The target was a DUF3298 domain-containing protein: MRLLKFAALGSLVVLLSACQSLFKPGLDDPLPTERLASEHLKPGCQGEQCPLVNIDTLKFPDEPQLDPIVERALLEMTRENNETPLPASLAAYERQFLDSAEPGWSSYLQAKVREQHDGLVIIELSSYLFTGGAHGMPGRGFINYDRRQHKVLSLQDMLVPGQEEAFWKQAELAHKAWLLANKLDQDADFQKTWPFQRTPHVALTFGAVTLKYDAYSIAPYSYAHPELKIPYPRLNGIVKPNLFPGRG

The starting binder was a nanobody: QVQLVETGGGLVQPGGSLRLSCTASGFSRFRLASNWVRQAPGKGLEWLSGISGRSGTTYYADSVKGRFTISRDNAKNTLYLQMNSLQPDDTAVYFCAKIIFDIPSPYLDDDDTIWGQGTQVTVSS

A model of the two together, with the target as the first chain:
């Protein structure tokens, strides 16, 4: 069915189904996903201490080049450093982990679509690795995929050239708002121990730019993964205008 | 494939009880923190209760403390919520949720959570 702009109801032929971007209907529709989720225990193991791997990821049938991007991003979360070889696939990672795992070990990897809007697909990545000790090692991340360019956007791709310092100044204001919301704005010791810092985890979410923080970055472990929000009106002249969301 | 499926919802009279179940399909051991969350019509998500994956420590929101009990059966890969003294304002869709973290959080966002499909609870005279 062809989408058309409509004037009004009445005796006119009203083509009411189309109030959106008529020349770009495929980009206004959500990119479909295929969820791929599994949990496996170490083969031959029985009992509550069996090592396990849980992988809950997704594929994009209508944008298949995104599939290896998501897989690689999840695999990167399993590496301690750049010198550690990247596993060949999630299946290979699962076999490698379960083969070497000691009792009680577990590994969780997730990719899910957080939002889709204005031709952007915002994918959130989550990890958790337990190899003994007091608690596990959680991880978080984002992929900001631009369907128009078929490209993952870096922070530099999002910003007007030369505006990175201005962006982080706005992030510092968002951090002060977060401290106030958590009743930490008058806690000088907390702020001295957990000062503002930059995060690599930036997402072009619809209502505001989201900054997500790893555990132990700007707050102790019990605060999990703090999120700071920078309203788009504060990013005028800082974030490229074509990345500002329309009203959904 | 691993999914969370809630059952046990339904229509109940005020003062009544229901037991909700959340079963993982596949081989989940609920080793991550698990939560019960509800969404009343026209409202946001409300965290109700949580259980730590490894320790089994339980937590409750003040609104349900003393009326609701969270538990689990690892052999059946099942999380439970026993709900007693139900009132009309308990009417909601109830979700089980696992977070990729080891302690439950009353500040659940949809962004890093594994959700079930939800089960409707209606408390009506």
């Amino acid at each position: 069915m062809r989408l058309l702009k409509f004037a009004a109801l009445g005796s006119l032929v009203v083509l009411l189904s189309a109030c959106q971007s008529l020349f770009k209907p495929g980009l206004d529709d959500p990119l479909p996903t295929e969820r791929l989720a599994s949990e496996h225990l170490k083969p031959g193991c029985q009992g509550e201490q069996c090592p396990l791997v849980n992988i809950d990821t997704l594929k994009f049938p209508d944008e298949p080049q995104l599939d290896p991007i998501v897989e690689r991003a999840l695999l990167e979360m399993t590496r301690e450093n750049n010198e550690t070889p990247l596993p060949a696939s999630l299946a290979a990672y699962e076999r490698q982990f379960l083969d070497s795992a000691e009792p009680g070990w577990s590994s969780y990897l997730q990719a899910k679509v957080r939002e889709q809007h204005d031709g952007l697909v915002i994918i959130e990545l989550s990890s958790y690795l337990f190899t003994g000790g007091a608690h596990g090692m959680p991880g978080r991340g984002f992929i900001n995929y631009d369907r128009r360019q078929h490209k993952v956007l870096s922070l530099q791709d999002m910003l007007v050239p030369g505006q990175e310092e201005a962006f982080w100044k706005q992030a510092e204001l968002a951090h002060k708002a977060w401290l106030l919301a958590n009743k930490l704005d008058q806690d000088a010791d907390f702020q001295k121990t957990w000062p503002f810092q930059r995060t690599p985890h930036v997402a072009l979410t619809f209502g505001a730019v989201t900054l997500k923080y790893d555990a132990y970055s700007i707050a102790p472990y019990s605060y999990a993964h703090p999120e700071l929000k920078i309203p788009y009106p504060r990013l005028n002249g800082i974030v490229k205008p074509n990345l500002f969301p329309g009203r959904g | 494939q691993v999914q969370l499926v809630e059952t046990g919802g339904g229509l109940v009279q005020p003062g009544g009880s229901l037991r909700l179940s959340c079963t993982a399909s596949g081989f989940s051991r609920f080793r991550l923190a698990s939560n019960w969350v509800r969404q009343a019509p026209g409202k946001g998500l409300e965290w109700l209760s949580g259980i730590s994956g490894r320790s089994g420590t339980t937590y409750y929101a003040d609104s349900v403390k003393g009326r609701f009990t969270i538990s689990r059966d690892n052999a059946k890969n099942t999380l439970y919520l026993q709900m007693n003294s139900l009132q009309p304002d308990d009417t909601a869709v109830y979700f089980c949720a696992k977070i990729i973290f080891d302690i439950p959080s009353p500040y659940l966002d949809d962004d890093d959570t594994i959700w079930g499909q939800g089960t409707q609870v209606t408390v009506s005279s």

The site was mostly strand surface, with aromatic target residues Y108, Y128 and F130, basic K112, R114 and R140, and acidic E124 and E227. A helix supplied target Y221. The nanobody's CDR3 laid I100, F101 and D102 against the aromatic part and brought a run of aspartates to the charged part, while CDR1 reached the target loop around E48.

Residues are numbered sequentially along each chain, not by an antibody scheme. All structures and shifts in binding were computed, and none was checked by experiment.

## Mutant 1

R29F raised predicted affinity and became the template, the design on which further mutations were built. This CDR1 arginine had only grazed target E39, L41, G47 and L52, and the phenylalanine found no lasting partner. Neighbouring binder F30 now rested against target E48, while binder D112 lost its salt bridge to target K212. The benefit was probably indirect, perhaps through how CDR1 sat.

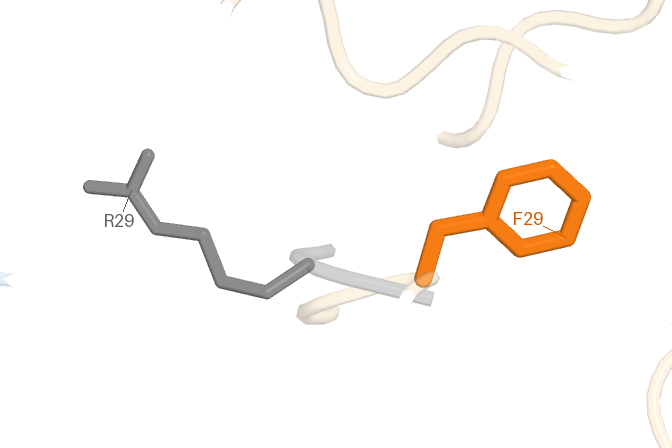
R29F, with the old binder overlaid on the new pose, the old side chain gray and the new one orange; target residues, blue in close-ups, are too distant to appear here. The close-ups each come from a single predicted structure, whose polar contacts are dashed; a bond that most other predictions lack is treated as absent in the text.

## Mutant 2

S28F+D102G ranked far below the template. Binder S28 in CDR1 had hydrogen-bonded to target E39, and binder D102 had both packed against and hydrogen-bonded to target Y128 and Y221. Glycine has no side chain to offer those tyrosines, a plausible cause, but the mutant could not be placed reliably and the two mutations were not separated.

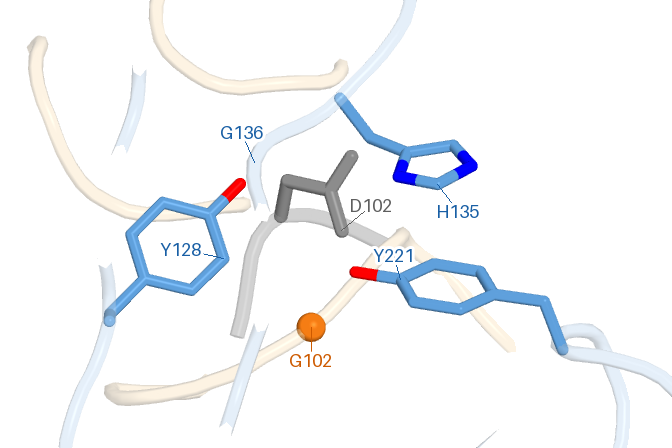
D102G with target Y128, H135, G136 and Y221.

## Mutant 3

Predicted affinity held about level with F101Y+Y107H+D110E, all in CDR3, and the template stayed. Binder Y101 kept the phenylalanine's packing against target P138, Y221, A224 and H225, adding A215 and a hydrogen bond to the Y221 backbone. Binder H107 retained the bond to target N182 and met Y223. Against that, binder E110 lost the backbone hydrogen bond to target K112, and binder F30 left target E48. Gains and losses may have cancelled.

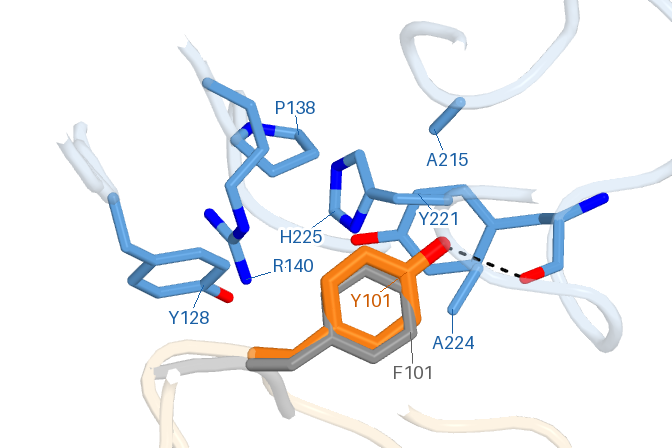
F101Y among target residues including P138, A215, Y221, A224 and H225.

## Mutant 4

Y107G+D110E ranked about the same as the template and was not kept. Glycine gave up binder Y107's hydrogen bond to target N182, suggesting that it mattered little. Binder E110 preserved both the aspartate's charge and, this time, its backbone bond to target K112.

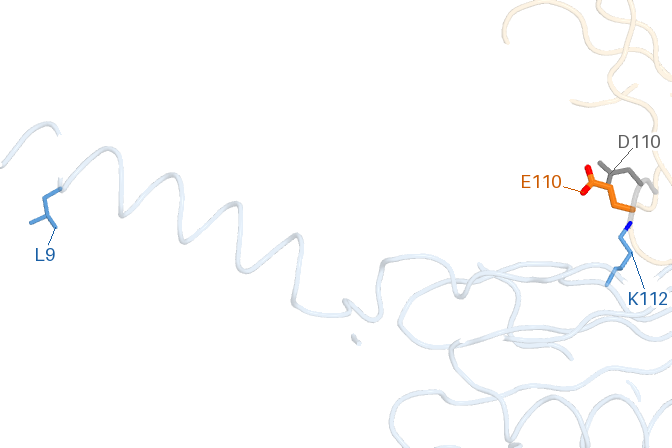
D110E with target L9 and K112.

## Mutant 5

Y107I alone left predicted affinity essentially unchanged, so the template stood. The isoleucine side chain cannot hydrogen-bond to target N182 as tyrosine had, and it made no other persistent contact. That bond appeared dispensable.

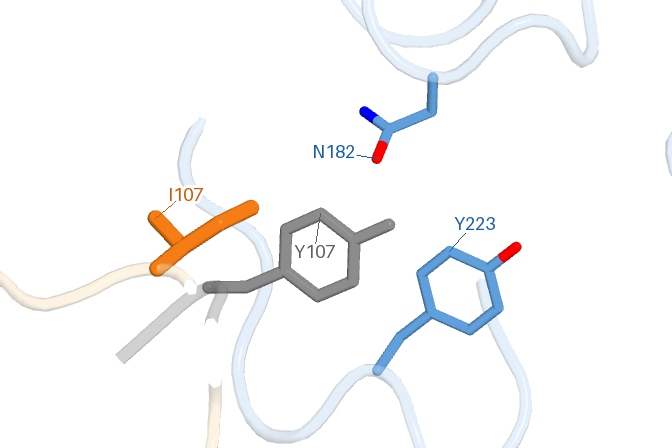
Y107I with target N182 and Y223.

## Mutant 6

With R54W+I100F+D111A, predicted affinity fell. In CDR2, W54 still lay against target F130 but replaced a hydrogen bond to the G104 backbone with packing. Binder F100 kept target Y108, Q110, S126 and R140 but lost S127. Binder A111 escaped the nearby target acids E124 and E227 at the price of its salt bridge, merely packing against R114 and E124. A poorly fitting ring or the lost polar bonds could have been responsible; no mutation was isolated.

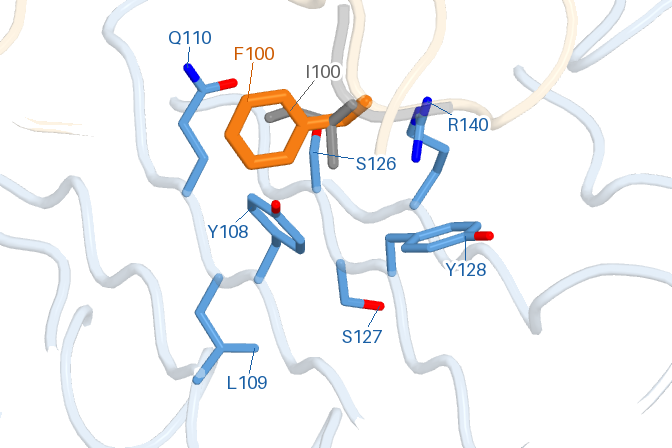
I100F among target residues including Y108, Q110, S126, S127 and R140.

## Mutant 7

R31T+D102L+S105Q ranked far lower and gave no trustworthy pose. Binder R31 had hydrogen-bonded to the backbone of target E48 and C50 and lain against L52 and Y108, a reach threonine probably could not match. Leucine is close to aspartate in size but cannot accept hydrogen bonds from target Y128 and Y221. Binder S105 had no stable contact to lose, making the other two mutations likelier causes.

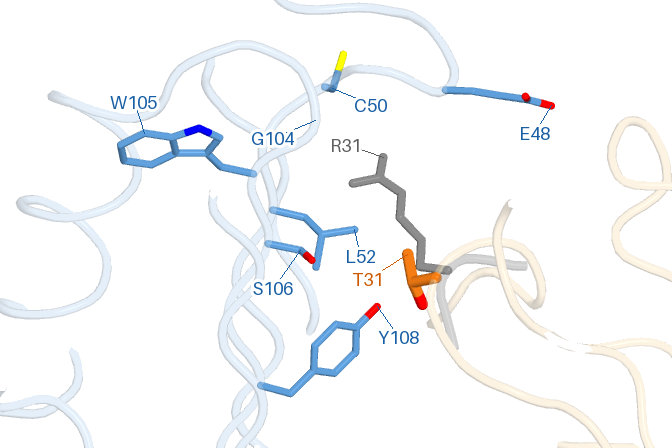
R31T overlaid on the earlier design's pose, with target residues including E48, C50, L52 and Y108.

## Mutant 8

R54S+D111H+I114H made no appreciable difference to the ranking and was set aside. Binder S54 lost the arginine's contacts with target G104 and F130. Binder H111 traded the salt bridge with target R114 for packing, and binder H114 hydrogen-bonded to target R35 and D56, which isoleucine had only brushed. A loss in CDR2 may have offset a gain in CDR3.

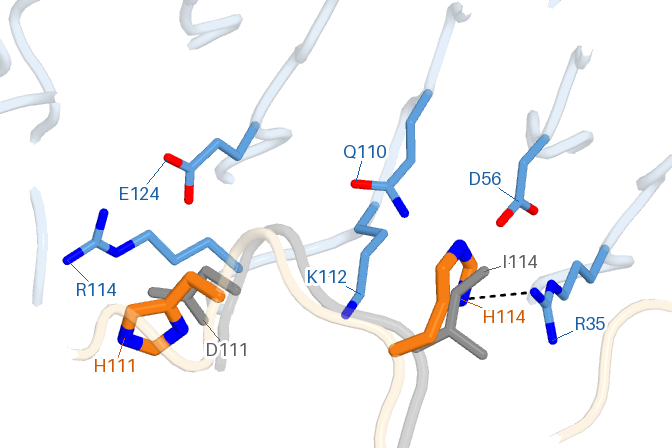
D111H+I114H with target R35, D56, Q110, K112, R114 and E124.

## Mutant 9

On its own, D111H ranked higher and became the template. The aspartate had formed a salt bridge with target R114 while sitting near target E124 and E227. Histidine hydrogen-bonded to and packed against that same arginine, so it probably kept a useful partner while relieving repulsion from the glutamates. Binder D112 also gained a backbone hydrogen bond to target Q110. By implication, the other two mutations in mutant 8 had together masked this benefit.

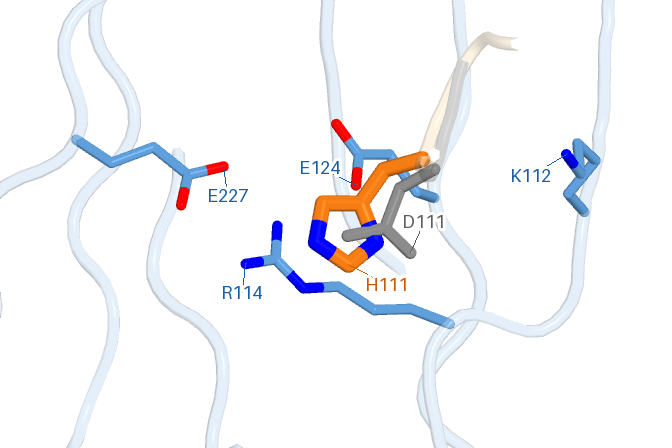
D111H with target K112, R114, E124 and E227.

## Mutant 10

Predicted affinity rose with K98T+D112S, and both CDR3 mutations were carried forward. Binder K98 had scarcely reached target Y108, and threonine made no lasting contact. Binder S112 kept the backbone bond to target Q110 but surrendered the salt bridge to R140. Elsewhere, binder R31 and R54 gained bonds to the target backbone at W105 and G104, binder I100 packed against target Y128, and binder D109 no longer sat near target E227. The interface seemed to settle better overall, though this pair alone could not show which mutation was responsible.

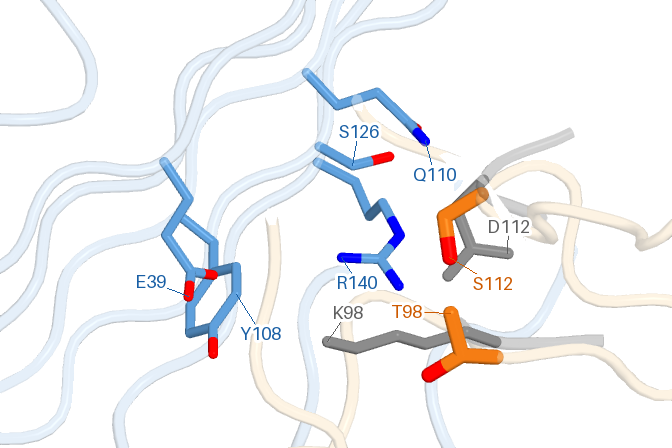
K98T+D112S with target E39, Y108, Q110, S126 and R140.

## Mutant 11

F101V sent predicted affinity down sharply. The binder's ring had touched target P138, Y221, A224 and H225, whereas valine reached only P138. Its neighbours suffered too: binder I100 lost target Q110 and R140, and binder D102 stopped packing against target Y221. New contacts from binder S105 and Y107 to target S222 and Y223 did not compensate. Since tyrosine had been tolerated in mutant 3, a large ring here probably anchored this stretch of CDR3.

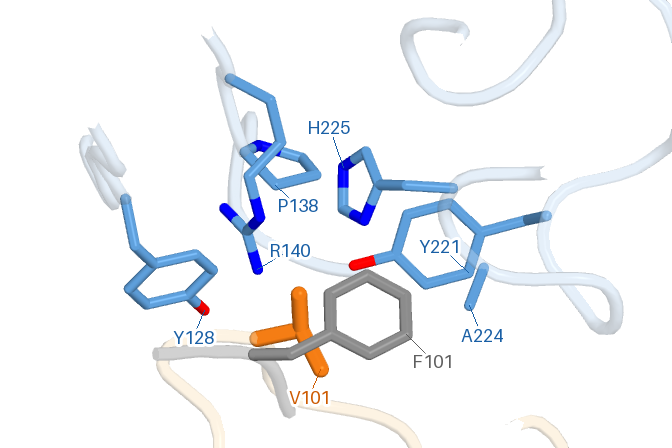
F101V with target Y128, P138, R140, Y221, A224 and H225.

## Mutant 12

L32Y+R54Y+T113G ranked alongside the template without replacing it. In CDR1, Y32 packed against target Y108 and Y128 as leucine had. Binder Y54 kept target F130 but lost hydrogen bonds to G104 and S106. Binder G113 retained the backbone bond to target K112, which needs no side chain, and added one to Q110. Other contacts shifted both ways, including loss of the bond from binder D102 to target Y128, with no evident net effect.

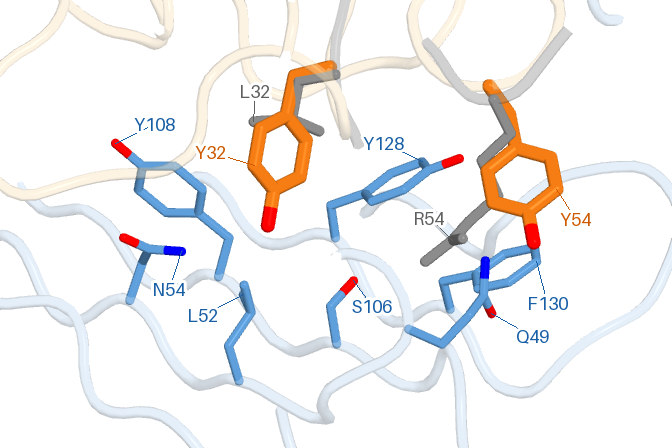
L32Y+R54Y with target residues including S106, Y108, Y128 and F130.

## Mutant 13

A large fall in predicted affinity followed F30Y+D102S. Binder Y30 stayed against target E48 and added a bond to its backbone. Binder S102 kept only part of the aspartate's hold, packing against target Y128 and hydrogen-bonding to Y221, while binder I100 lost target Y108 and S126. The serine looked the likelier cause, because every mutant replacing D102 had ranked far lower, although each carried other mutations.

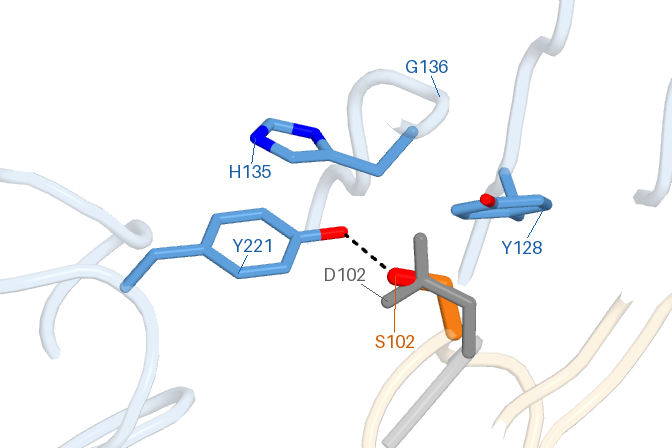
D102S with target Y128, H135, G136 and Y221.

## Mutant 14

The reversion S112D ranked far lower. Aspartate regained the salt bridge to target R140 but lost the serine's backbone bond to target Q110. Meanwhile binder D110 lost its own bridge to that arginine, binder H111 lost its hydrogen bond to target R114, and binder D109 again lay near target E227. The two aspartates apparently competed for one partner and unsettled the loop. With binder T98 still present, this comparison isolated the value of serine.

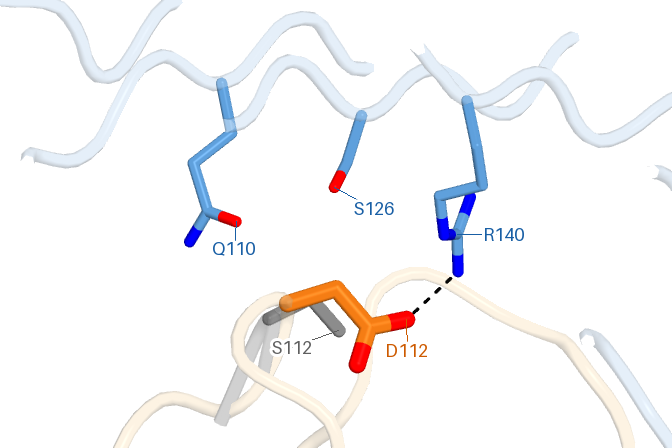
S112D with target Q110, S126 and R140.

## Mutant 15

F27Y+S28T+Y107H ranked higher and became the template. In CDR1, F27 had packed against target E39, whereas tyrosine only skimmed E39, N54 and Y108. Binder T28 retained a hydroxyl and the serine's hydrogen bonds to target E39. Binder position 107 had no stable contact before or after, and binder R31 lost its bond to target W105. These contacts did not explain the gain.

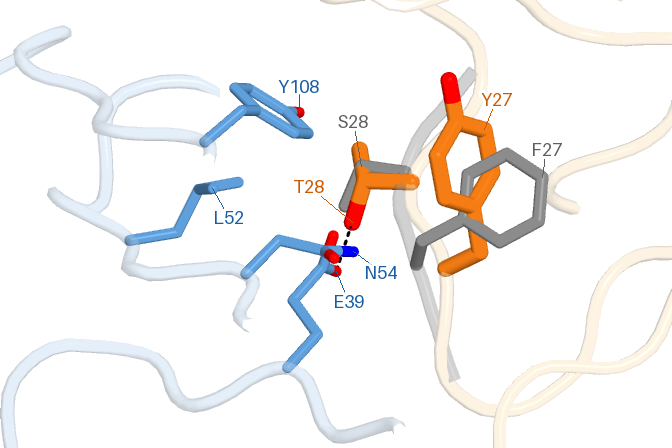
F27Y+S28T with target E39, L52, N54 and Y108.

## Mutant 16

Repeated on this template, S112D lowered predicted affinity and was dropped. Aspartate again exchanged the backbone bond to target Q110 for a salt bridge to R140, and binder D110 again lost that arginine. Binder H111 also lost its backbone bond to target K112. The new bridge seemed merely to displace an existing one while costing hydrogen bonds.

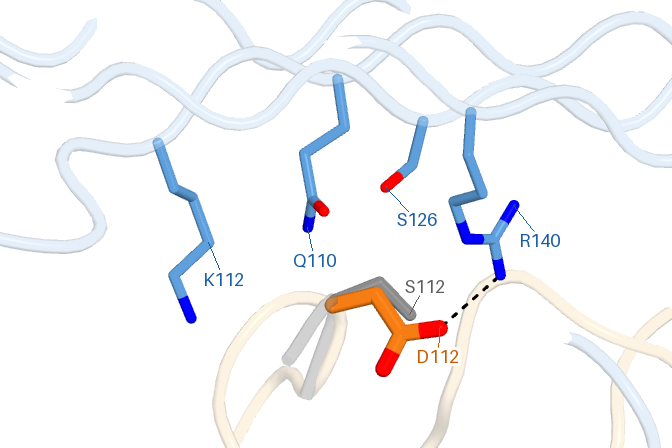
S112D with target Q110, K112, S126 and R140.

## The final design

Mutant 15 was the best overall and ranked far above the start, carrying F27Y+S28T+R29F+K98T+Y107H+D111H+D112S in a confidently modelled complex.

Its sequence was: QVQLVETGGGLVQPGGSLRLSCTASGYTFFRLASNWVRQAPGKGLEWLSGISGRSGTTYYADSVKGRFTISRDNAKNTLYLQMNSLQPDDTAVYFCATIIFDIPSPHLDDHSTIWGQGTQVTVSS

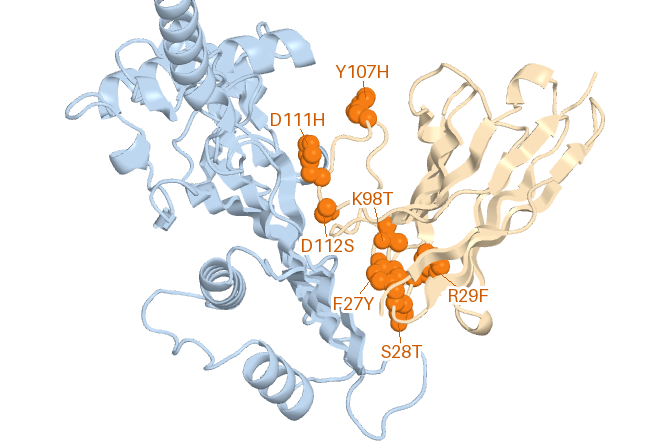
The whole final complex, with the target pale blue, the binder pale orange and side chains that differ from the start as orange spheres.

The predictions favored a core at binder positions 100 to 102: isoleucine against the target strands, a large aromatic ring among target P138, Y221, A224 and H225, and aspartate engaging target Y128 and Y221. Only the ring was tested by a single mutation. Around that core, binder R31 held the target's E48 loop, L32 met the target tyrosines, and a small hydroxyl residue at binder 28 paired with target E39. Phenylalanine was preferred to arginine at binder 29 despite lacking a steady contact, and position 107 tolerated varied side chains.

At the charged patch, the predictions favored fewer acids: histidine at binder 111 against target R114, serine at binder 112, and binder D110 left to pair with target R140. They argued against shrinking binder F101, replacing D102, or adding an aspartate for every basic target residue when target glutamates or another binder acid lay close by.